# Side-chain replacements in a minibinder against RpfG

A protein surface that mixes exposed hydrophobic side chains with charged and polar groups poses a chemical problem: a binder has to cover the greasy parts without stripping water from polar atoms and leaving them unpaired. The site examined here, on the cyclic di-GMP phosphodiesterase response regulator RpfG from Eubacteriales, was such a surface. All structures and binding outcomes below were computed, not measured.

Target sequence: MCKQARHCKGGHFITTYQTSYTPFLRLLGEVPKEYIGHTQHFQSLVYHLLLWTRERGLLGDMPEDEIGLIATLSAYHDIGKTMLRPTLLYKQGPLSPQEFEQLKTHPGWGEFLVDLMIPELRGTTTHRYACEICRWHHERWDGGGYPDGLKGNEIPKYLQVVSLADIYDALVAPRSYKKPIRHRRAANMIAGGECGVFWPPLVTAFAERVSSIQSEVYGEEPDPPEW

Starting binder, 78 residues: MGNYKRDKKIFKKFLKKLKKFAEGDISVTYESLKKILREYIKSPEMREIFLKRHAAFLKKFDEEGELTEDDYDDIFEV

Predicted complex (target, then binder):
């Protein structure tokens, strides 16, 4: 049952149980949207990808209410960027190595902010997921990610879904600094390793669902079959 | 003197170290910054005040690059 919102699936999850997330929602509302990532389609993307990944037997018996919780919390994965200079975040062109090292601190800052802002939830699944999502959404399957360089099974499997969703949404969503990439092309870039190494069974499962993602998550007609 | 003067001293120390960290000073670590913030933020009200003051700091730092003692005092009064 959708207790606090008109939209359950494919819609906004952030109003469900709002009192439990009030400090987190306030933090989110006080920062520019670019700092906190994609909120319109992103939660729905994470939700559907988690469901489909579970259907493939890749996430065990993860309860659907935990899938919903992860999807909701994933909207906050970038809150650590609030600790960084706007000039760094909005810089046109490539970052210097020093600037990139500064950017790479946002996962740790995000985890810190979650723990700081909702200490009353310590020991709960909500707090654990929120911290893990913030800290590890840039970890990659081959250990080439950050901040801890986790490799393979050291990364919670659901986080590989969140990480892949983050990249996919960034590729296909309109941005002030780039043109959106077509859904099939974005999927091909991810499958080809152009966006880092993800958990191979997840990449396979994801690639099978691109048309469903395009229509059910983004509400878009399939690309024309023209070549 | 109480909490105000102590809180101001702690918060200004944090901001000065954060500036050095952002400038690439390797003597300032992420963990040292977290430790100072845990000492500073002791209540729900201070969490909210921190967010406002931190945002003011980033804006001033971004616009001016260098901050005076008056700048740090102004930020703490946000």

Each step made one replacement in the best design so far.

## Helix 3 and the target's arginines

Step 1, E48L, was superior by the score and was carried forward. In binder helix 3, E48 had lain against target R26 and formed a salt bridge with it. Leucine kept the packing without the charge pair, which suggested that an acid here cost more than its salt bridge returned. Elsewhere, binder L18 reached target W109, binder R38 traded contact with target F112 for a salt bridge to D115, and binder Y30 moved its hydrogen bonding from the backbone of target G108 and W109 to that of T105.

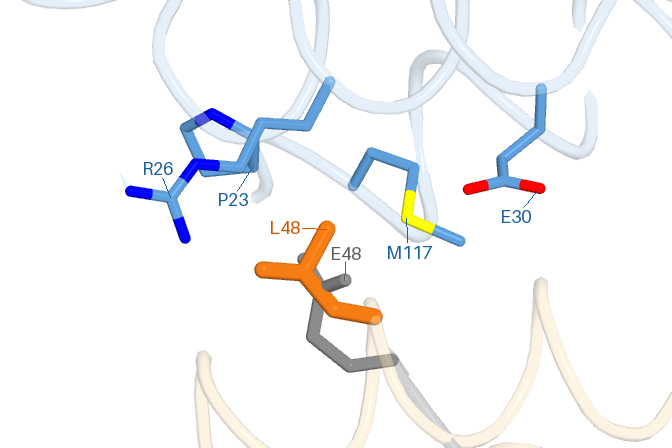
E48L near target P23, R26, E30 and M117, with the old side chain gray, the new one orange and target residues blue. In every panel, a dashed line is a polar contact in that particular model; only those that persist from model to model count as bonds in the text.

With D62A, in step 2, the modelled interface deteriorated, so aspartate stayed. Binder D62, in helix 3, had rested against target R85, P86 and T87, hydrogen bonding to both the backbone and the side chain of T87. Alanine touched only P86. A methyl group cannot accept hydrogen bonds, and their loss was the likely cost.

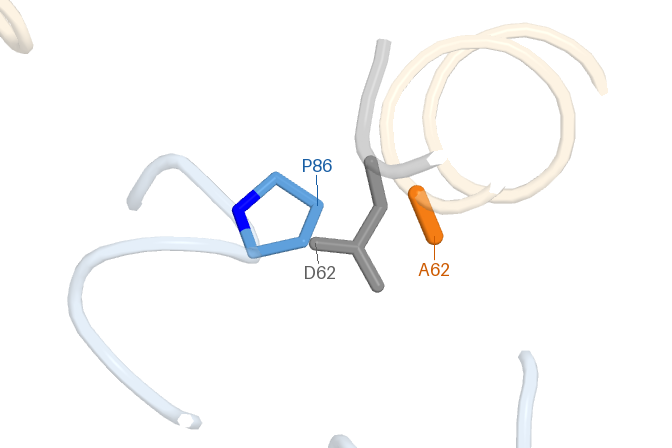
D62A beside target P86, with the old binder laid onto the new pose.

## The aromatic face around target W109

Step 3, F21L, left the binder far less likely to bind, by the model, and was dropped. The ring of binder F21, in helix 1, had covered target T105 and W109, whereas leucine only grazed target Q102. The salt bridge from binder R38 to target D115 also disappeared. Hydrophobic character alone seemed insufficient here without the reach and flat face of the ring.

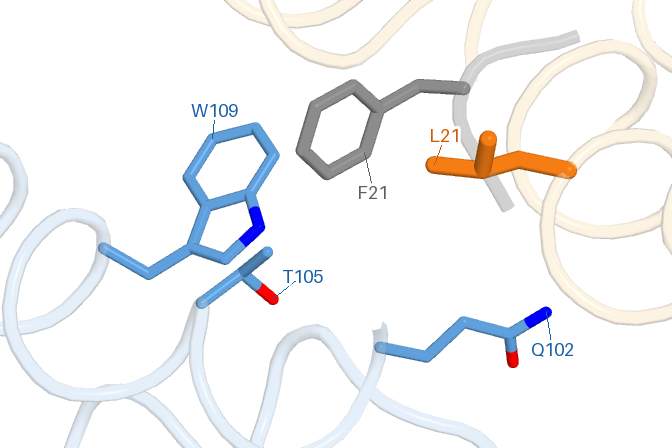
F21L with target Q102, T105 and W109.

K34M, in step 4, was inferior by the score and was not kept. Binder K34, in helix 2, had leaned on target F112, and methionine touched both F112 and W109. However, the pose shifted, and binder L18 and F21 both lost their hold on target W109. The added contact may have come at the expense of the packing around it.

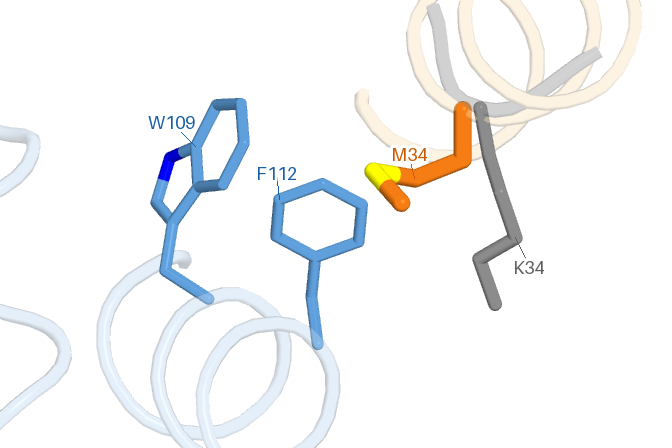
K34M with target W109 and F112, the old binder superimposed on the new pose.

## The patch around target L116 and M117

In step 5, F50M made the modelled interface deteriorate sharply, and phenylalanine was retained. Binder F50, in helix 3, had sat against target M117, while methionine merely brushed L116 and M117. Binder R38 also lost its salt bridge to target D115, although it escaped the like charge of target R122. A flexible chain probably filled this space less well than a broad, rigid ring.

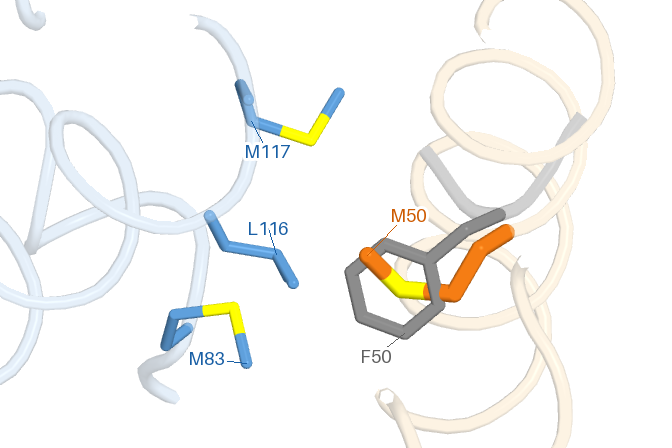
F50M among target M83, L116 and M117.

Step 6, R47V, made the binder more likely to bind, by the model, and gave the new best design so far. Binder R47, in helix 3, had contacted target M117 and P119, with a hydrogen bond to the M117 backbone and a salt bridge to E120. Valine gave up both polar interactions and settled against target L116 and M117. The pose shifted, bringing binder F14 onto target M83 and taking binder L18 and F21 off target W109. A compact nonpolar group plausibly suited this greasy patch, though its effect could not be separated from that of the shift.

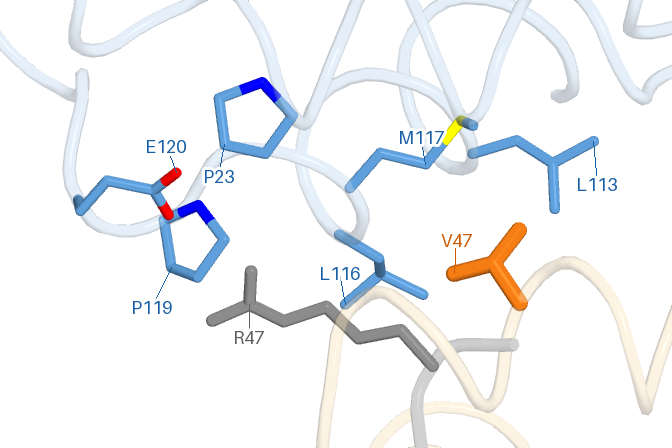
R47V with nearby target residues, including L116, M117, P119 and E120.

## The target backbone from T105 to W109

The modelled interface improved with Y30Q in step 7, and the replacement was carried forward. Binder Y30, in helix 2, had lain over target G108 and W109 and, since the previous step, had again hydrogen bonded to their backbone. Glutamine preserved the packing but bonded to the backbone of T105. Binder F21 also gained contact with target T105, and binder A22 a backbone hydrogen bond to target Q98. The slimmer side chain may have let helix 1 seat more closely, even though binder K34 now approached the like charge of target R135.

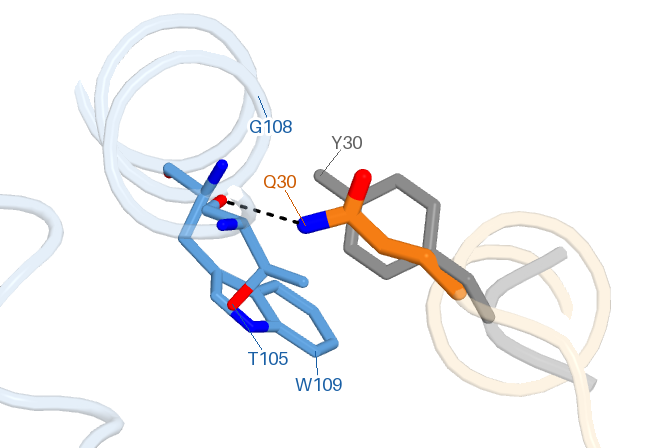
Y30Q against target T105, G108 and W109.

## Positions along binder helices 1 and 3

Step 8, L48P, came out about level by the score, so leucine stayed. Binder L48 by now rested on target L27 and E30, and proline did the same. Binder L51 gained contact with target V31, while the bond from binder A22 to target Q98 was lost. Proline often disrupts helices, but was perhaps tolerated because this position lay early in helix 3.

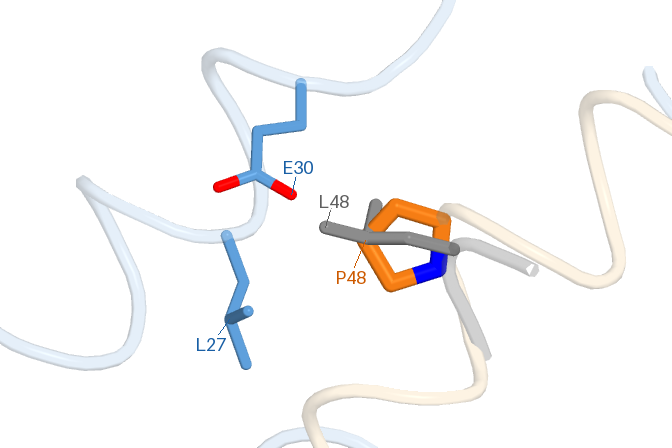
L48P beside target L27 and E30.

After K17A, in step 9, the binder was about as likely to bind, by the model, and the replacement was set aside. Neither lysine nor alanine at this helix 1 position made lasting contact with the target. Binder A22 again lost its bond to target Q98, which suggested that this bond contributed little.

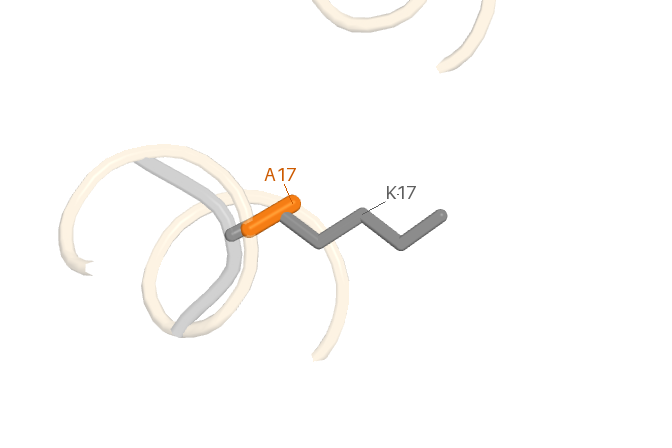
K17A, with no target residue near enough to be drawn.

Step 10, A22Y, left the modelled interface about as good as before and was not adopted. The backbone hydrogen bond from binder A22 to target Q98 gave way to a tyrosine that bonded to the backbone of target M83 and lay against R85. Binder L58 meanwhile exchanged target L84 for P86. Gains and losses appeared to cancel.

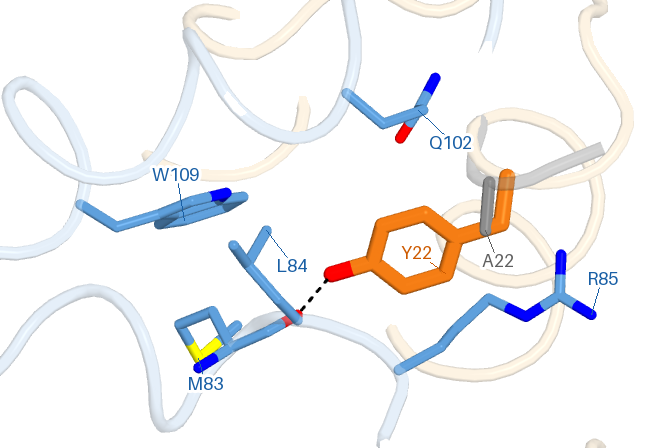
A22Y with target M83, L84, R85, Q102 and W109.

L18V, in step 11, was neither superior nor inferior by the score, and leucine remained. Binder L18 had only skimmed target M83 and W109 in this pose, and valine made no steady contact. There was probably little to lose by shortening it.

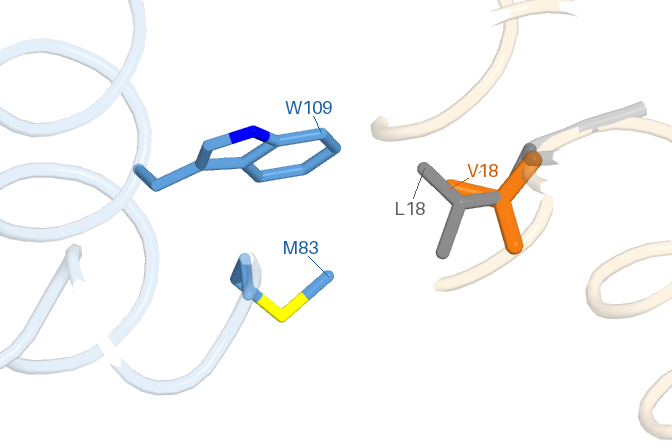
L18V near target M83 and W109.

In step 12, L51K made no clear difference to the modelled likelihood of binding and was not kept. Binder L51 had been in marginal contact with target T82, L113 and M117. Lysine instead lay along target R26 and L27 and hydrogen bonded to the R26 backbone. That gain may have been offset as binder F14 left target M83 and binder P44 left target M117 and P119.

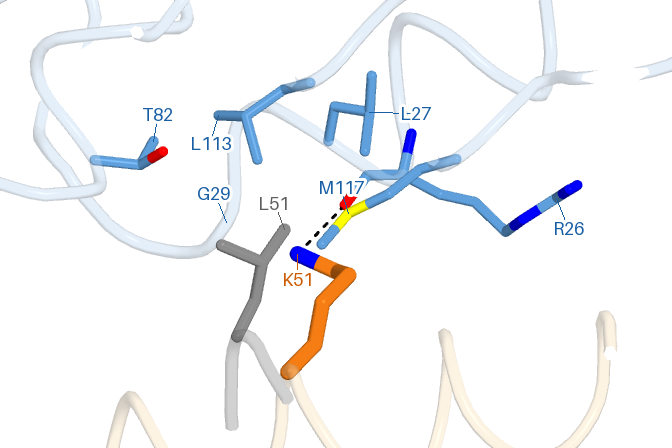
L51K with target R26, L27, G29, T82, L113 and M117.

Step 13, F50V, was inferior by the score and was discarded. In the current pose binder F50 had pressed on target M83, whereas valine found no stable partner on the target. Binder F14 came off that methionine too. Together with F50M, this pointed to a need for a large ring at position 50, since neither a flexible nor a branched hydrophobic residue had matched it.

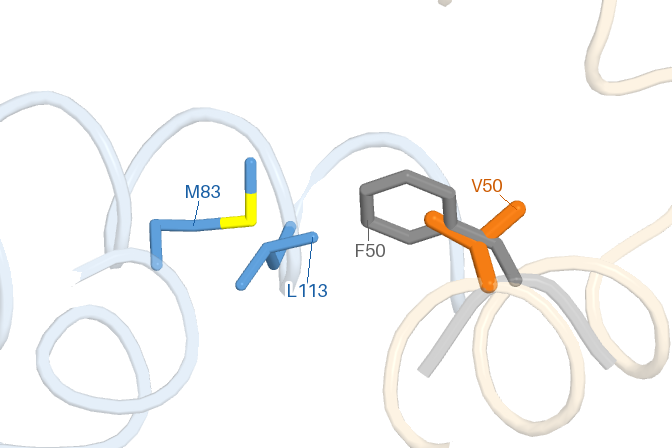
F50V with target M83 and L113.

## The charged edges at target E30 and R85

With L48R, in step 14, the modelled interface neither improved nor deteriorated appreciably, so leucine was kept. Where binder L48 had touched target L27 and E30, arginine contacted E30 alone and formed a salt bridge with it. The new charge pair may only have repaid the lost packing.

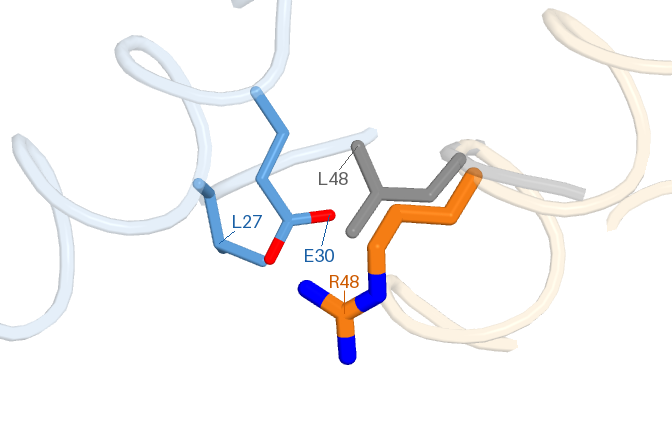
L48R beside target L27 and E30.

Step 15, L48F, was roughly equal by the score and was not carried forward. Phenylalanine kept leucine's contacts with target L27 and E30 and also reached M117, to no evident benefit. Since leucine, proline, arginine and phenylalanine all fared alike, the earlier gain at binder position 48 probably came from removing glutamate, whose negative charge lay near target E30.

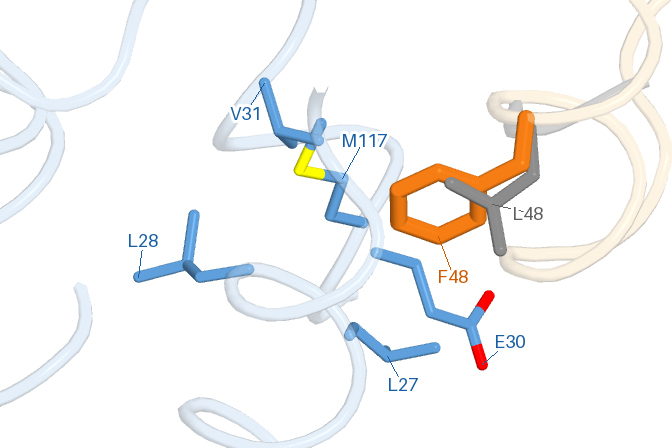
L48F among target L27, L28, E30, V31 and M117.

D62E, in step 16, left the binder about equally likely to bind, by the model, and aspartate stayed. Like binder D62, glutamate formed a salt bridge with target R85, touched P86 and hydrogen bonded to the backbone and side chain of T87. Set beside D62A, this suggested that the carboxylate mattered more than the length of the chain carrying it.

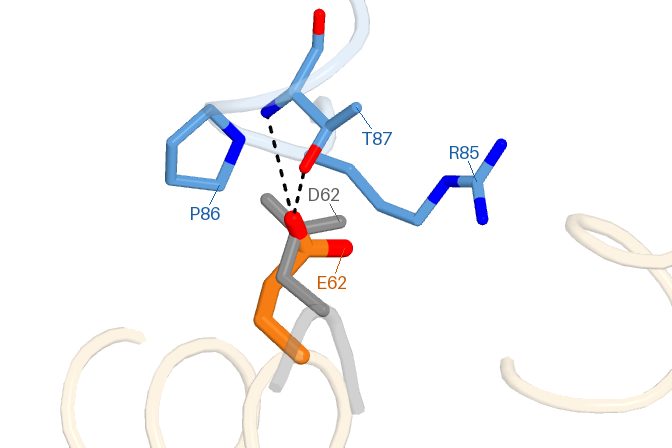
D62E with target R85, P86 and T87.

## The whole interface

The best design overall carried E48L, R47V and Y30Q. It was far superior to the start by the score, and its interface was predicted with confidence.

Final binder: MGNYKRDKKIFKKFLKKLKKFAEGDISVTQESLKKILREYIKSPEMVLIFLKRHAAFLKKFDEEGELTEDDYDDIFEV

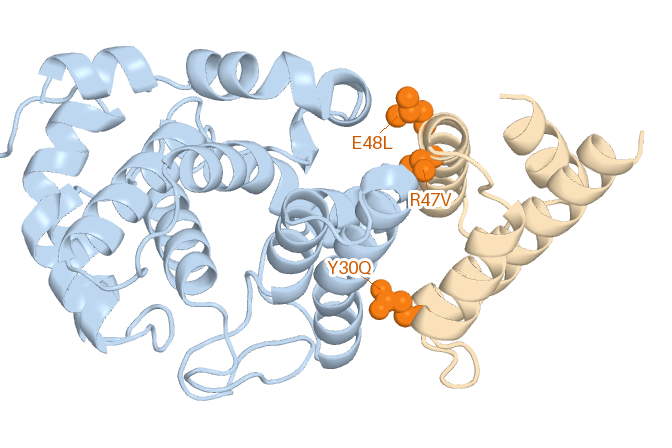
The final complex, with the target pale blue, the binder pale orange and the side chains that differ from the start as orange spheres.

The predictions favored a binder anchored by phenylalanines at position 21, against target T105, and position 50, against target M83. They also favored a compact hydrophobic residue at binder position 47 for target L116 and M117, glutamine over tyrosine at 30 for the target backbone near T105, and either acid at 62 for target R85 and T87. Binder positions 17, 18, 22 and 51 tolerated the one replacement tried at each, and 48 accepted varied non-acidic side chains.

By the model, the things to avoid were non-aromatic replacements of the two anchors, removal of the acid at 62, glutamate at 48, and methionine in place of lysine at 34. An added salt bridge or extra packing contact was not, by itself, enough to improve predicted binding.